# Nanobody design against a YhcH/YjgK/YiaL family protein

The target is a YhcH/YjgK/YiaL family protein from Lentisphaerota.

Target sequence: MIFDTLKNGSIYLPVHPEFKHVFRFLSRKDLSKLALGRHEIGRNGTFAIVQEYLTKDESEGFIECHRKYIDVQYVSSGIEKSGITAKSACTEATKYDKEKDFQKLKGRTDFITLNPSVFAIFFPDDGHMPCITAGKRKSKVRKIVFKIPC

Starting nanobody, numbered sequentially along the chain: QVQLQESGGGLVQAGGSLRLSCATSTHKISLLALAWFRQAPGKEREFVAVLLRGSESTDYANSVKNRFTISRDNAKNTVYLQMNSLKPEDTAVYYCAADEYSYYYRDRSSYDNWGQGTQVTVSS

Predicted starting complex, target first:
């Protein structure tokens, strides 16, 4: 997994051909005004999902992983923490869902804090627990999740 | 799995109002994306409205924007669709849907949990 400041995003362009489309999209001045839901970026099946939600307690969280897509997660407004772990350190909690590209895992995580200054990249071998309240109070979060075919 | 049960459908005159209810089997309704879809005769099931997971954020199909309002009551474990200024083209079977993973929330294939549907008929 990668966790870094948005200013350092260009360091990671060599990691995947589609990352140029991701970081170009993140440079838009209208991020706060984008419609909720799916936005196509690039021509190779890469897309963005604009989401808004209230963060939840860790006890209501679950560890998830993906097989078809790399996740780039960027919180454009608000604050959350995300659990991080290696998939190899977890057991399966559910069967892999091919249609959603989704599987729940069971295990322990460390946490990173997501805010507008940072981004995270989760590869298929990374487990993550998103949407968790970072402080004493729940936060309204606007998040952009990029799905990059791998 | 979450069980969903719609009610409140019926016959209404054009320009009228109707409120649909969807009872859920979970008391953690705020952890779900909650949506309404509809299916007119001979057409595919189409997106109407969504209340996003863990928030008060909503989205609507253009055809119903400013006429329909989705809401939830966490105490009653129920989601609602308030339908105002109804038109004959709103005639359809309305379905409640729920999922905890609906990243593509406008796509019916993103929802694992569906109600049986309730008929809404708008007469001209």
């Amino acid at each position: 997994m990668i966790f870094d400041t948005l200013k350092n995003g260009s360091i990671y362009l060599p990691v995947h051909p589609e990352f140029k489309h991701v970081f170009r999209f993140l440079s838009r001045k209208d991020l706060s005004k984008l419609a909720l839901g799916r936005h196509e970026i690039g021509r190779n099946g890469t897309f963005a999902i604009v989401q808004e939600y209230l963060t939840k307690d860790e006890s209501e969280g679950f560890i998830e992983c993906h097989r078809k897509y790399i996740d780039v997660q960027y919180v454009s407004s608000g604050i959350e923490k995300s659990g991080i772990t290696a998939k190899s350190a977890c057991t399966e909690a559910t069967k892999y869902d091919k249609e959603k590209d989704f599987q729940k895992l069971k295990g322990r995580t460390d946490f990173i804090t997501l805010n507008p200054s940072v981004f995270a990249i989760f590869f298929p071998d990374d487990g993550h627990m998103p949407c968790i309240t970072a402080g004493k109070r729940k936060s309204k979060v606007r998040k952009i999740v990029f799905k990059i075919p791998c | 799995q979450v069980q969903l049960q719609e009610s409140g459908g019926g016959l209404v005159q054009a320009g009228g109002s109707l409120r649909l209810s969807c009872a859920t089997s979970t008391h953690k309704i705020s952890l779900l994306a909650l949506a309404w879809f509809r299916q007119a005769p001979g057409k595919e099931r189409e997106f109407v409205a969504v209340l996003l997971r863990g928030s008060e954020s909503t989205d609507y199909a253009n055809s119903v924007k400013n006429r329909f309002t989705i809401s939830r009551d966490n105490a009653k474990n129920t989601v609602y669709l308030q339908m105002n200024s109804l038109k004959p083209e709103d005639t359809a079977v309305y379905y409640c849907a729920a999922d905890e993973y609906s990243y593509y929330y406008r796509d019916r294939s993103s929802y694992d949990n569906w109600g049986q549907g309730t008929q809404v008929t708008v007469s001209s």

All structures and binding outcomes here are computed predictions, not measurements.

## Round 1: R to K at position 53

The binder's R53, in CDR2, sits near a like charge, target K56. With lysine, the modelled interface deteriorates and no reliable pose emerges. The charge is unchanged, so arginine's reach or hydrogen bonding may matter.

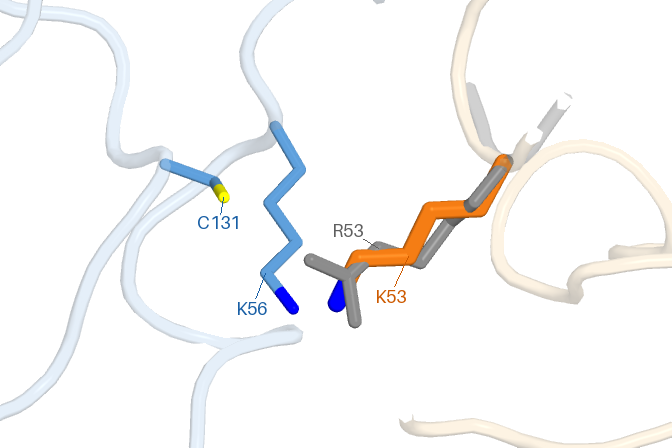
R to K at position 53 near target K56 and C131, with the old side chain gray, the new one orange and target residues blue. These views use one predicted model apiece and draw its polar contacts as dashes; the description keeps to bonds found in a majority of the models.

## Round 2: L to I at position 52

L52, also in CDR2, only grazes target L36 and E52. The isoleucine variant scores below the template, still the starting design, and its placement is uncertain. Such light contacts explain little, though branching near the backbone could disturb the loop.

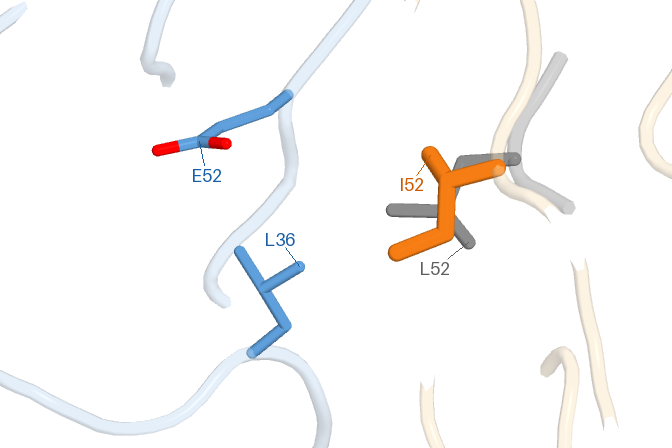
L to I at position 52, with target L36 and E52.

## Round 3: D to K at position 112

D112, in CDR3, forms a salt bridge with target K100 while lying near target D97. Reversing its charge makes the modelled interface deteriorate, leaving no dependable pose. Losing the bridge probably outweighs any relief from repulsion by D97.

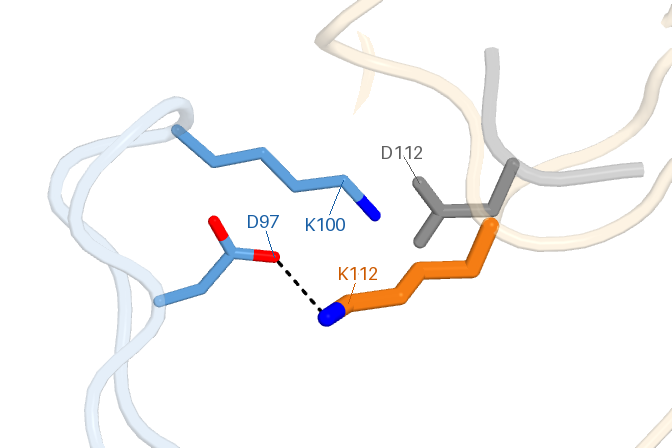
D to K at position 112, with target D97 and K100.

## Round 4: L to H at position 52

Histidine now replaces the leucine that brushes target L36 and E52. It scores below the template and cannot be placed with confidence. Since both a polar ring and leucine's own isomer do worse, leucine's shape may support CDR2.

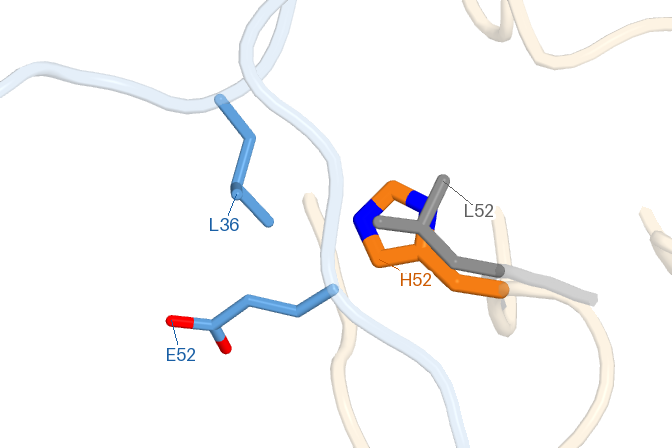
L to H at position 52, beside target L36 and E52.

## Round 5: Y to F at position 103

Y103, in CDR3, rests against target I49 and Q51 and hydrogen-bonds to target E64. Without the hydroxyl, the modelled interface improves, and this design becomes the template.

F103 keeps I49 and Q51 and adds target V145 and K147. The E64 bond goes, as does one from binder S55 to the backbone of target E52. A nonpolar ring likely settles better against this partly hydrophobic strand surface.

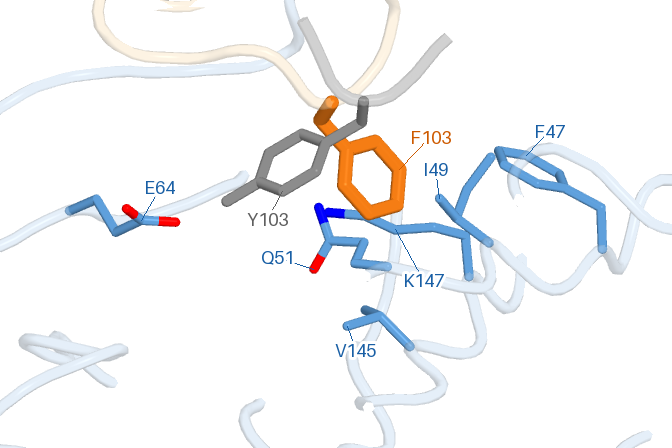
Y to F at position 103, among target F47, I49, Q51, E64, V145 and K147.

## Round 6: R to K at position 53

In the new template, R53 lies against target Y53 and hydrogen-bonds to the backbone of target L54, still near K56. Lysine scores far below it, with no trustworthy pose. Arginine's flat guanidinium group plausibly combines packing and hydrogen bonding in a way an amine cannot.

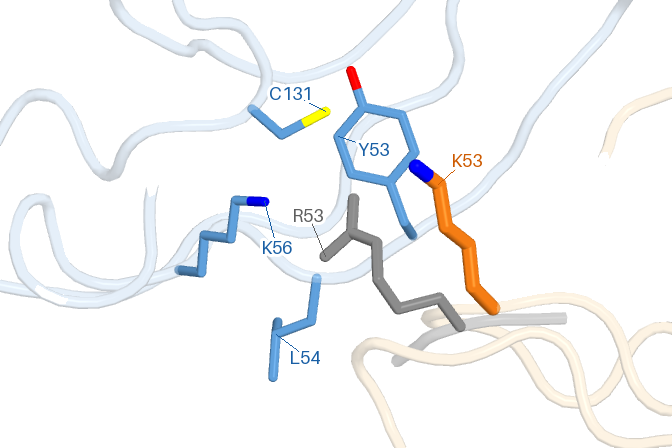
R to K at position 53, with target Y53, L54, K56 and C131.

## Round 7: L to H at position 31, S to H at 57, Y to H at 111

L31, in CDR1, contacts target K56 and E60. S57, in CDR2, hydrogen-bonds to target E52, and Y111, in CDR3, skims target K100. With three histidines, the modelled interface deteriorates sharply and the pose is unresolved. No single change can be blamed.

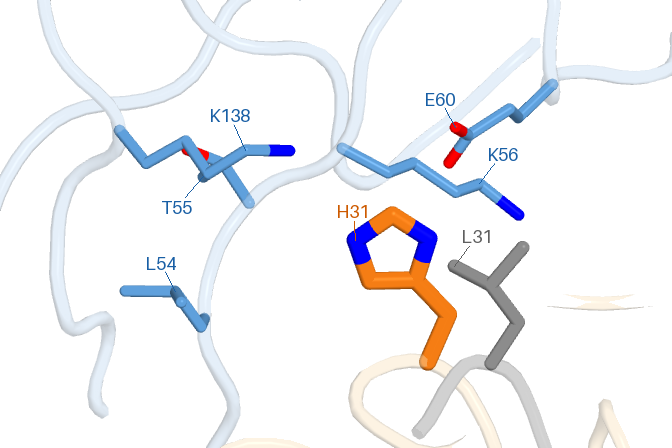
L to H at position 31, with target L54, T55, K56, E60 and K138.

## Round 8: Y to W at position 105

Y105, in CDR3, packs against only target G37. Tryptophan scores far above the template and is carried forward.

W105 covers target L36, G37, I49 and Q51, sharing the last two with binder F103. The larger ring probably buries hydrophobic surface that tyrosine leaves exposed.

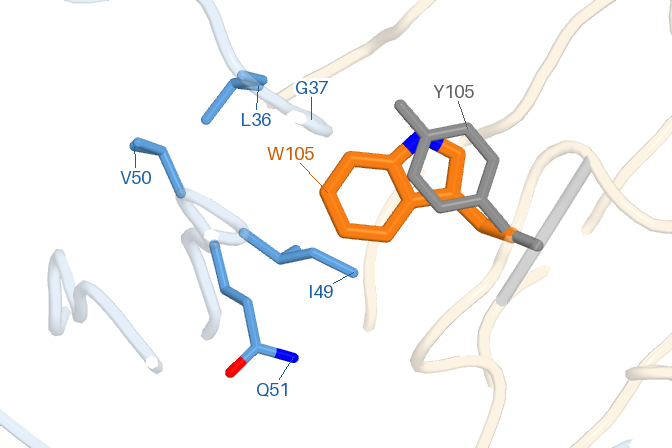
Y to W at position 105, with target L36, G37, I49, V50 and Q51.

## Round 9: S to E at position 57

S57 supplies a hydrogen bond to target E52. With glutamate, the modelled interface deteriorates badly, and no convincing pose remains. A longer, negative side chain would likely forfeit the bond and repel E52.

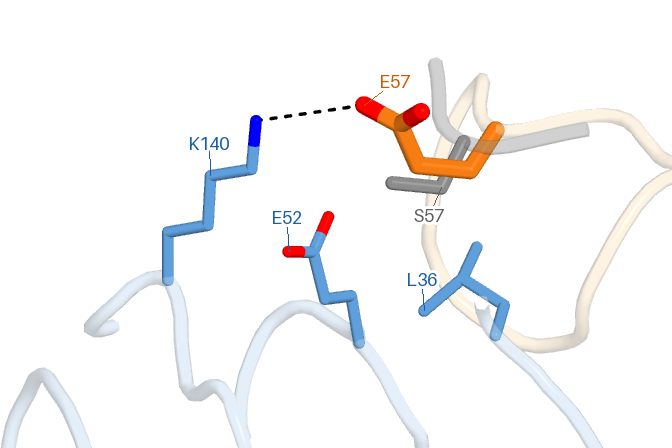
S to E at position 57, near target L36, E52 and K140.

## Round 10: S to M at position 102

S102, in CDR3, has no consistent contact with the target. Methionine scores about level with the template, which stays as it is.

M102 lies against target Y53 and makes a backbone hydrogen bond with target Q51. Binder Y101 also reaches target H66, and binder S110 gains a backbone hydrogen bond with target K100. Why these additions bring no net benefit is unclear.

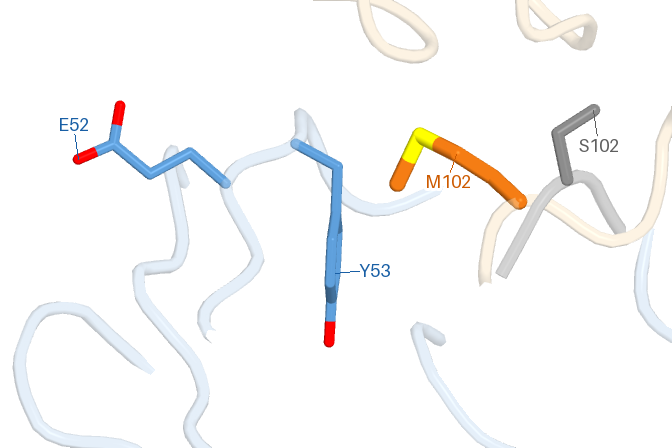
S to M at position 102, with target E52 and Y53.

## Round 11: E to D at position 100, S to M at 102, D to K at 107

Within CDR3, E100 touches target F62 and forms a salt bridge with target K104, while S102 and D107 have no lasting partners. The modelled interface improves, and all three changes enter the template.

D100 keeps both of glutamate's contacts, M102 again meets target Q51 and Y53, and K107 stays free. Binder Y101 loses a contact with target E64. Methionine alone was neutral, so the gain presumably involves the other changes or the combination, but the contacts do not settle which.

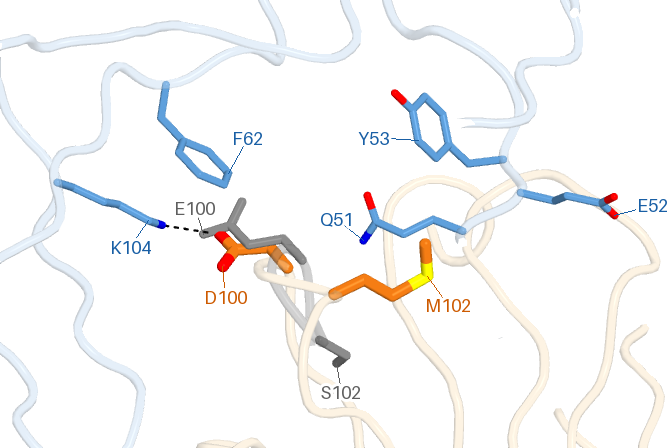
E to D at position 100 and S to M at 102, with target Q51, E52, Y53, F62 and K104.

## Round 12: Y to F at position 101

Y101, in CDR3, sits against target K100 and F102. Phenylalanine scores below the template.

F101 keeps both partners. Elsewhere, binder K28 picks up target E60, and binder Y104 trades target K100 for I49. The hydroxyl may help seat the loop, although no hydrogen bond accounts for the difference.

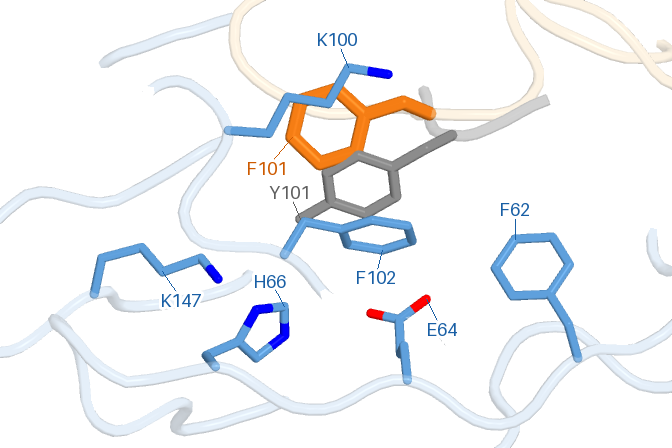
Y to F at position 101, among target F62, E64, H66, K100, F102 and K147.

## Round 13: T to N at position 58

T58, in CDR2, makes only glancing contact with target L36. The modelled interface is essentially unchanged, and the template keeps threonine. Asparagine touches L36 just as lightly, suggesting a peripheral position.

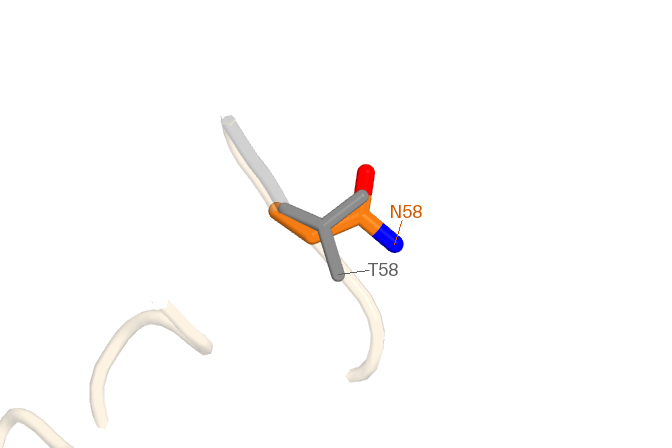
T to N at position 58, with no target residue close enough to draw.

## Round 14: Y to S at position 101

Serine replaces the ring that contacts target K100 and F102. The modelled interface deteriorates steeply.

S101 retains only F102. In CDR2, R53 loses its contact with target Y53 and its bonds to target L54, whose backbone pairs with binder G54 instead. Serine's hydroxyl is no substitute for tyrosine, so the ring probably helps position the whole binder.

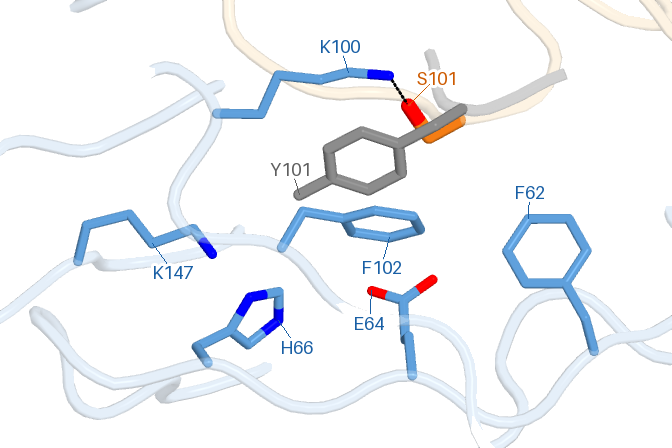
Y to S at position 101, with target F62, E64, H66, K100, F102 and K147.

## Round 15: Y to K at position 111

Y111 has just a marginal contact with target K100. The lysine variant scores far below the template.

K111 reaches target D97, and binder Y101 gains target E64 and H66. However, R53 again lets go of target Y53 and L54, with binder G54 taking over the backbone pairing. Y111 may brace CDR3, so that replacing it shifts the pose.

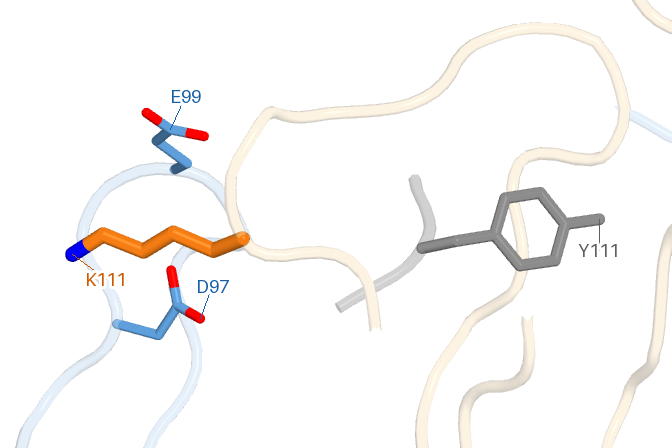
Y to K at position 111, with the old binder laid onto the new pose, near target D97 and E99.

## Round 16: R to P at position 53

R53 now contacts target Y53 and C131 and, still near K56, bonds to the L54 backbone through both its main chain and its side chain. With proline, the modelled interface deteriorates.

P53 merely brushes target Y53 and L54, though binder F103 gains target F47. Proline lacks both a backbone NH and a guanidinium group, and those losses likely outweigh removing the like charge.

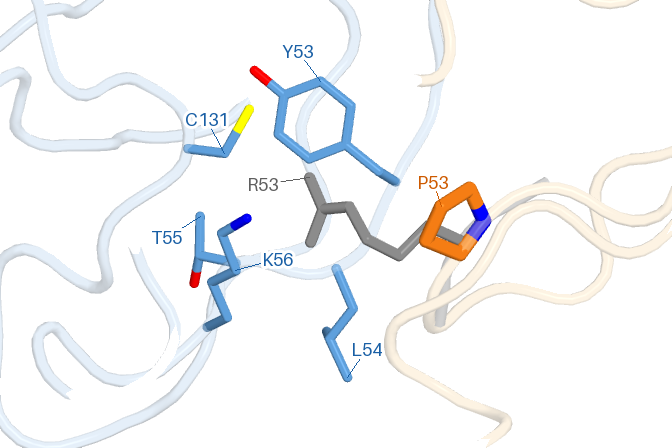
R to P at position 53, with target Y53, L54, T55, K56 and C131.

## The resulting design

The best design is the template from round 11, with D100, M102, F103, W105 and K107, all in CDR3. It scores far above the start, and its interface is predicted with confidence.

Final sequence: QVQLQESGGGLVQAGGSLRLSCATSTHKISLLALAWFRQAPGKEREFVAVLLRGSESTDYANSVKNRFTISRDNAKNTVYLQMNSLKPEDTAVYYCAADDYMFYWRKRSSYDNWGQGTQVTVSS

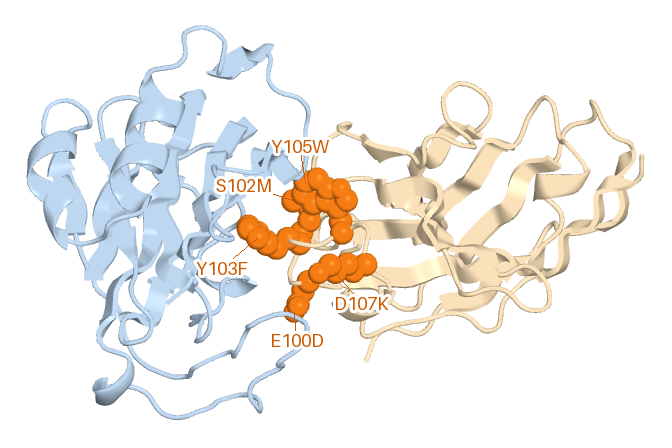
The final complex, with the target pale blue, the binder pale orange and the changed side chains as orange spheres.

## What this target wants

The predictions favor aromatic packing from CDR3: phenylalanine at binder position 103 against target I49, Q51, V145 and K147, and tryptophan at 105 extending over target L36 and G37. Position 101 prefers a complete tyrosine against target K100 and F102. Nearby, the best model has acids at binder positions 99 and 112 pairing with target K100, and one at 100 pairing with target K104.

In CDR2, the predictions favor arginine at 53, against target Y53 and the L54 backbone, and serine at 57, bonding to target E52. They argue against lysine at 53, 111 or 112, proline at 53, glutamate at 57, and loss of the ring or hydroxyl at 101. Binder L52 and Y111 also seem best kept, despite how little of the target they touch.